Side-chain edits at the interface between a minibinder and a tail assembly protein

The starting design was a minibinder of 85 residues, modelled as three helices with the third lying against the target, a tail assembly protein.

Target sequence, which may represent a single domain: MKASEIIRTEKNSYRFKIKYSTLCDLREMGVDLMSEKGSKELQNDPTKFRLVFWKGLEAGEMRKFEKEEAFDIFDEVMEEVGPEEFAQIIPKALAIKTKPSKN

Starting binder sequence: MNKKEQQQVKENMNKDYAEEKAKAEKVEKMEDEDLKDKKIEELKEAQEEFLKKFLRKAKGNPHVIFAIAIVMIQYQLLIIRVANS

Structure prediction before any mutation:
Amino acid sequence: MKASEIIRTEKNSYRFKIKYSTLCDLREMGVDLMSEKGSKELQNDPTKFRLVFWKGLEAGEMRKFEKEEAFDIFDEVMEEVGPEEFAQIIPKALAIKTKPSKN
Amino acid sequence: MNKKEQQQVKENMNKDYAEEKAKAEKVEKMEDEDLKDKKIEELKEAQEEFLKKFLRKAKGNPHVIFAIAIVMIQYQLLIIRVANS
């Protein structure tokens, strides 16, 4: 199986993916990554960044996570992988196709 | 890093991205597939250079690093736009 991005800590592996549906779900939650205005607002509110991680984790792992569970995993990732390496992973996890297609 | 310095770095990030976006939008409107392919490669290089430049300026500050991640997403969406144009 070809994984888009896998985030590895010492004891765990987490799949992380940003699909079109992920972007839509985030927008419904007030996290609009598809507009410049929304992106600038996010730059100034780092607490919302955990919401991006939460929904990306759900898409990657293909299951639901409780918010508190996802935030604990975020803390694990930030402590062991670090925010600098994570910043390289997020854009690579964006799995939207380059040619628009319903399927 | 104080809040004034953080904001200045974020302003510089958005300025650099806006310049690349404007160049890409000119190419996006053209009907020249070779030029679009070249622009996609240039955008990928600019995205990597952006990341290296601003991670250095962030000096480990997580507020700045998360802002970097947001702009990296904007870059990736722009690349996809040009590829689909």

In the binder's third helix, F66, A69, I70 and I73 met a largely hydrophobic target surface that included L33, L42, F49, M78 and I90. The end of this helix reached a target loop running from L94 to K99. On one flank, binder K10, N14 and K21 of the first helix faced the polar target residues Q43, K40 and E36. On the other, binder L51 and L55 of the second helix rested on target Q88 and E84.

All structures and binding effects described here were predicted from computer-generated interfaces, and none was measured. Each design was made by editing the best binder up to that point, termed the template, and was compared with it.

1. A67G rendered the binder less sticky toward the target in the prediction. Binder A67, in the third helix, had rested against target Q43. Glycine hardly reached that residue, and binder H63 also lost its contact with target P46. The missing methyl group and the lower helix propensity of glycine may both have contributed. The starting design remained the template.

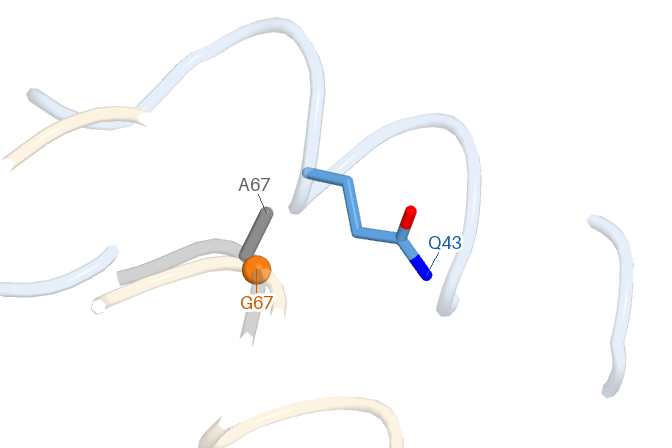
Binder edit A67G beside target Q43, with the old side chain in gray, the new in orange and the target residue in blue. Only one of the repeated predictions is pictured each time, with dashes for its possible hydrogen bonds; a bond that most other predictions lack is treated as absent in the text.

2. Against the template, N14L/I70W was predicted to make a far poorer binder. Binder L14 lay against target K40 and Q43 but could not form the hydrogen bond that asparagine had made to Q43. Binder W70 reached target V52 and left S39. Binder Q74 gained a hydrogen bond to target S39, but binder K10, H63 and F66 each lost a contact. Either the missing polar group or the bulk of tryptophan could have been responsible, and neither edit was kept.

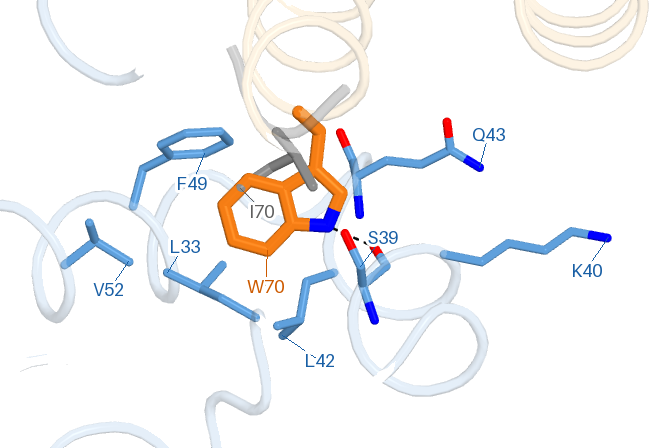
Binder edit I70W among target L33, S39, K40, L42, Q43, F49 and V52.

3. With I65H/L77F, predicted binding fell sharply. In the template's third helix, I65 had contacted target P83 and E84, and L77 had contacted target L94. The edited binder could not be placed reliably on the target, so there were no new contacts to explain the result. Both edits replaced an aliphatic side chain with a ring that may have fitted poorly, and both were discarded.

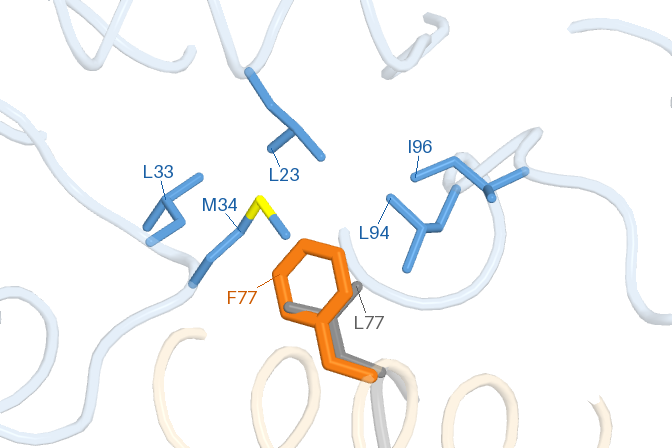
Binder edit L77F with target L23, L33, M34, L94 and I96.

4. In the L51I design, the binder's predicted hold on the target was stronger. This second-helix position lay against target Q88 before and after the edit, and the only new contact was between binder F66 and target P46. Moving the side-chain branch closer to the backbone may have adjusted how the helices sat, although the local contacts did not establish this. The L51I design became the template.

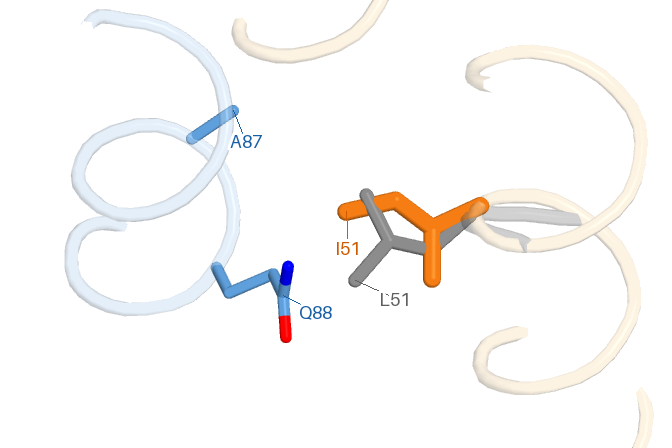
Binder edit L51I beside target A87 and Q88.

5. The net result of K10S/N14K was much poorer predicted binding. Binder K10 had been hydrogen-bonded to the backbone of target Q43, and binder N14 had also bonded to that glutamine. Both replacements only grazed it. Binder I70 lost target L33 as well, while binder L55 gained target Q88. Loss of the first helix's polar attachment was a plausible cause, though this design could not separate the edits. The template was retained.

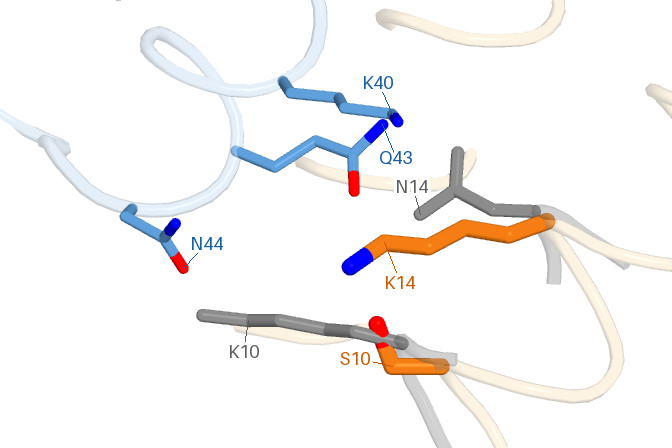
Binder edits N14K and K10S near target K40, Q43 and N44.

6. Carrying D37N/I80Y, the binder was expected to attach far less firmly. In the second helix, D37 had formed a hydrogen bond to target S101, whereas N37 made no lasting contact. Binder Y80 kept the isoleucine's contacts with target I96 and T98 and added a hydrogen bond to the backbone of target L94, but binder I73 lost target L33. The added bond thus did not ensure a better design, perhaps because the larger ring displaced the helix or because the aspartate was needed. Neither edit was carried forward.

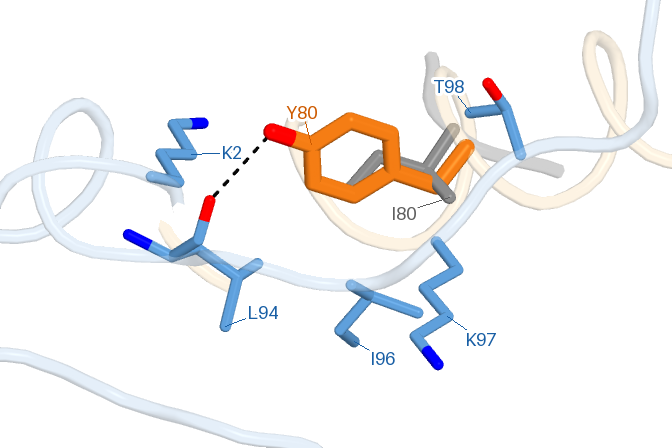
Binder edit I80Y with target K2, L94, I96, K97 and T98.

7. I65V/N84D made the modelled binder adhere less well. Binder V65 preserved the contacts with target P83 and E84. Near the binder's C terminus, N84 had formed hydrogen bonds to the backbone of target K97 and K99, whereas D84 merely brushed target T98. Aspartate lacks the side-chain donor of asparagine, which may explain the decline despite new packing elsewhere, although the smaller valine could also have contributed. The template did not change.

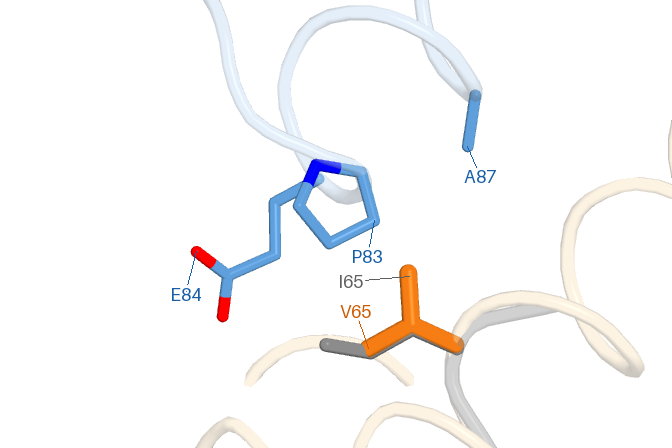
Binder edit I65V beside target P83, E84 and A87.

8. Relative to the template, E33Q was predicted to leave binding about the same. Binder E33, in the second helix, had touched target K102, and glutamine made no steady contact. This peripheral interaction appeared to contribute little, and the edit was not adopted.

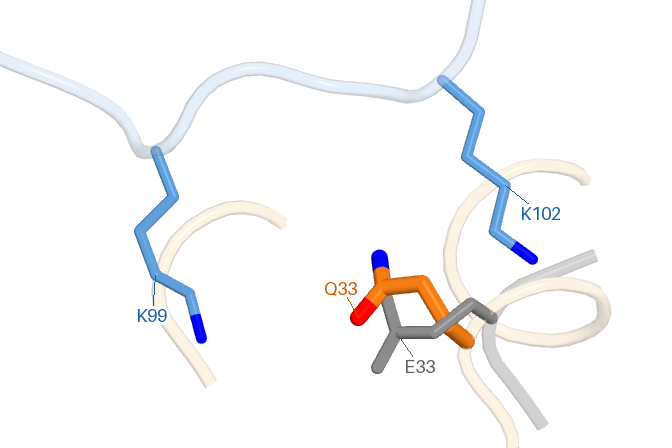
Binder edit E33Q near target K99 and K102.

9. With K10I/P62L, predicted binding went up. Binder P62, early in the third helix, had made no stable target contact, whereas L62 lay against target P83. Binder I10 gave up the lysine's hydrogen bond to the backbone of target Q43, but binder H63 now bonded to that backbone and binder V71 met the same residue. Binder L55 gained target Q88, while binder F66 and I70 lost target P83 and L33, respectively. Leucine may have supplied both hydrophobic surface and a better-seated helix, but neither edit was tested alone. Both joined L51I in the template.

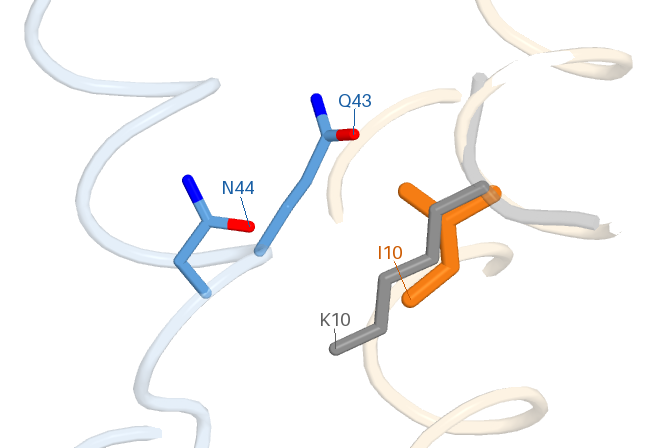
Binder edit K10I near target Q43 and N44.

10. In the Q74R design, the computed hold on the target was essentially unchanged. Binder Q74, in the third helix, had only skimmed target E36 and S39. Arginine formed hydrogen bonds to the backbone of target L33 and M34 and lay along S35 and S39. The cost of ordering and desolvating a long, charged side chain may have offset these gains. The template kept glutamine.

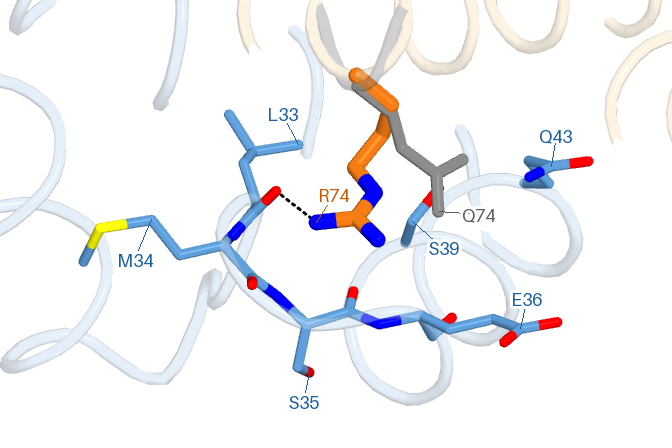
Binder edit Q74R with target L33, M34, S35, E36, S39 and Q43.

11. The overall effect of I65W/Q74F was much weaker predicted binding. Binder W65 kept target P83 but lost E84, and the new phenylalanine lay against target S39. Although some packing was gained elsewhere, binder L55 and L62 parted from target Q88 and P83, and binder H63 lost its hydrogen bond to target Q43. This rearrangement suggested that one or both rings were too bulky for the existing fit. Both edits were dropped.

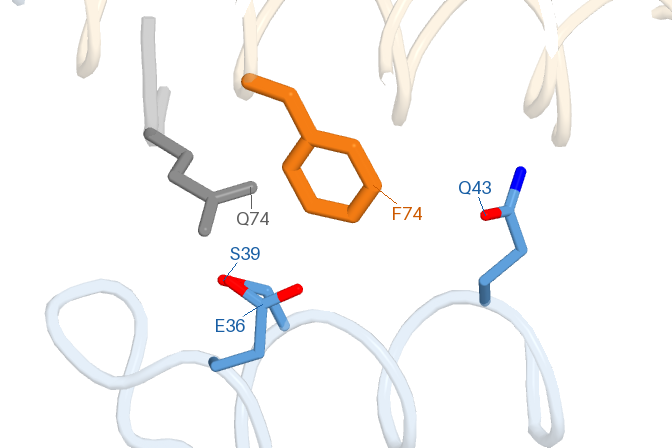
Binder edit Q74F beside target E36, S39 and Q43.

12. Carrying E33N, the binder was expected to attach with about equal firmness. Binder E33 had been in marginal contact with target K102, and asparagine had no consistent partner. The neighbouring binder residue D32 formed a salt bridge with that lysine, possibly compensating. As with E33Q, the charge at this position seemed dispensable, and the template was left as it was.

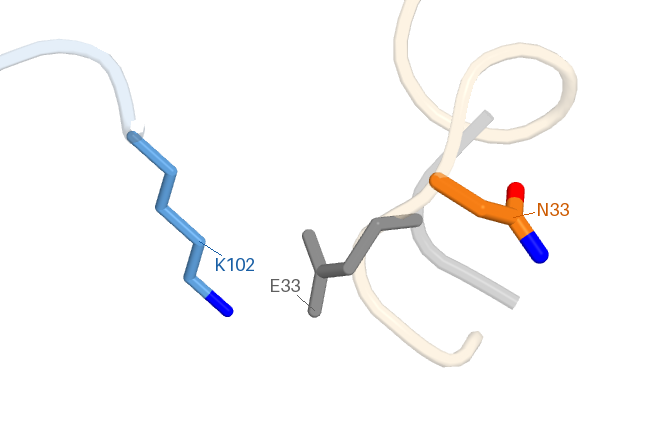
Binder edit E33N near target K102.

13. I65A/I73V rendered the binder less adherent in the prediction. Both edits shortened third-helix side chains: A65 kept target P83 but lost E84, and V73 kept target L33 but lost I90. New contacts from binder Q47, I51 and M72 apparently did not make up the difference. Looser packing was a likely cause, though the share of each edit was unknown. Neither was retained.

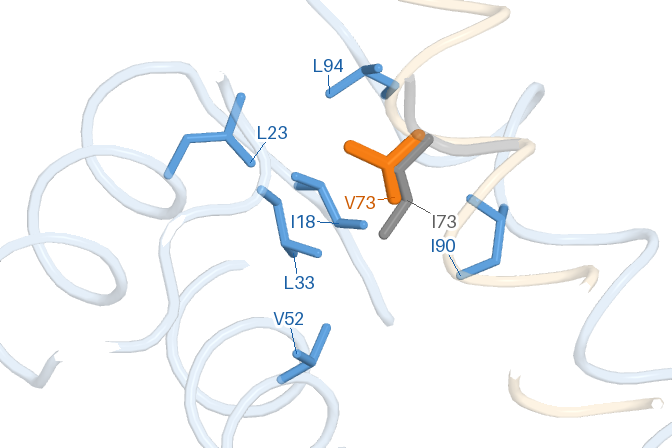
Binder edit I73V among target I18, L23, L33, V52, I90 and L94.

14. Against the template, K21R/V71M was predicted to give a comparable binder. Binder R21 preserved the salt bridge with target E36, and binder M71 preserved the contact with target Q43. Binder I73 additionally reached target I18. Each replacement kept the chemical character of its position, which probably explained the tolerance. The template stayed the same.

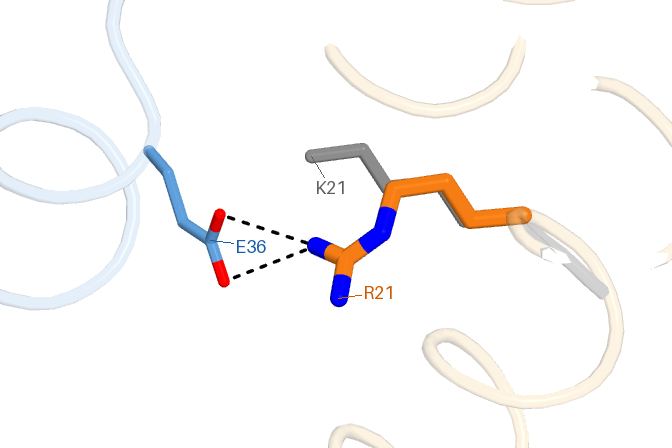
Binder edit K21R opposite target E36.

15. With L62M, predicted binding stayed roughly level. Methionine rested on target P83 as leucine had, suggesting that either hydrophobic side chain could cover the proline ring. Leucine remained in the template.

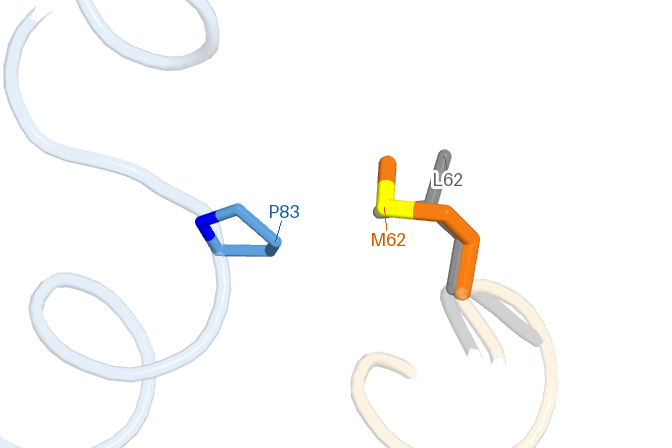
Binder edit L62M beside target P83.

16. In the N14E design, the predicted hold on the target was far weaker. The hydrogen bond from binder N14 to target Q43 disappeared, and glutamate scarcely met that residue. Binder H63 and V71 also lost their interactions with target Q43, and binder I80 lost target T98. This single edit isolated the importance of N14. Since the designs with leucine or lysine here had also fared much worse, a short, neutral amide appeared particularly well suited to the site. Asparagine was kept.

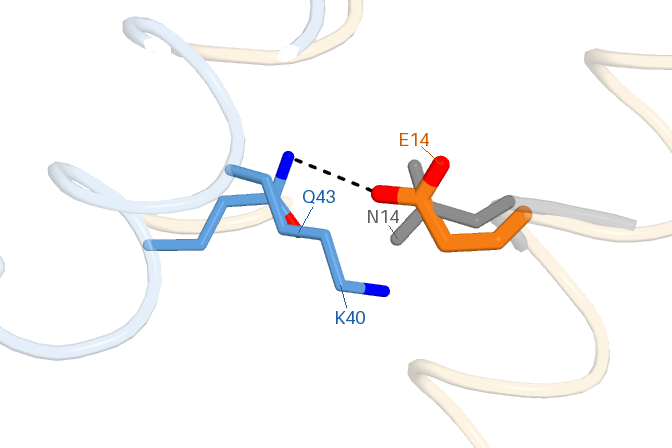
Binder edit N14E near target K40 and Q43.

17. The outcome of Q74K was poorer predicted binding. Where glutamine had made only glancing contact, lysine formed a salt bridge with target E36 and a hydrogen bond to target S39. Binder I51 gained target A87, but binder V71 and L77 lost target Q43 and L23. Because arginine had been tolerated, positive charge alone was an unlikely cause, and the lost packing may have outweighed the polar gains. The edit was not adopted.

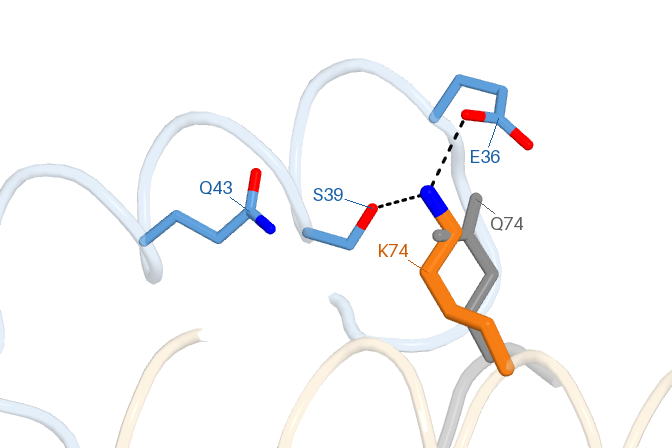
Binder edit Q74K with target E36, S39 and Q43.

The best design overall was design 9, which carried K10I/L51I/P62L and was predicted to bind far better than the starting design, with a confidently modelled interface.

Final binder sequence: MNKKEQQQVIENMNKDYAEEKAKAEKVEKMEDEDLKDKKIEELKEAQEEFIKKFLRKAKGNLHVIFAIAIVMIQYQLLIIRVANS

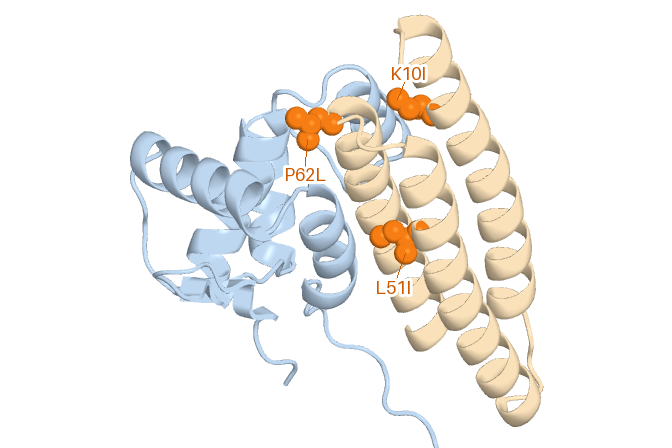
The whole final complex, with the target in pale blue, the binder in pale orange and the side chains changed by K10I/L51I/P62L as orange spheres.

Taken together, the predictions favored a binder whose third helix presented a closely fitted hydrophobic face. Binder F66, A69, I70 and I73 covered the target surface around F49 and I90, with binder L77 and I80 extending toward target L23 and I96, although none of these positions was varied alone. The favored design had isoleucine at binder positions 51 and 65, against target Q88 and P83/E84, and leucine at position 62, over target P83, where methionine served about equally well. Alanine was preferred to glycine at binder position 67.

Among polar contacts, the predictions most clearly favored asparagine at binder position 14, hydrogen-bonded to target Q43, around which binder H63, A67, I70 and V71 also gathered. They were also consistent with keeping an amide at binder position 84 for the backbone of target K97 and K99, and lysine or arginine at position 21 for target E36. Binder position 33 tolerated neutral amides, and position 74 accepted glutamine or arginine but fared worse with lysine. The predictions argued against replacing binder N14 and, on evidence from paired edits only, against new rings at binder positions 65, 70, 74, 77 and 80 or shorter side chains at 65 and 73. An added hydrogen bond or salt bridge was not in itself enough to improve predicted binding.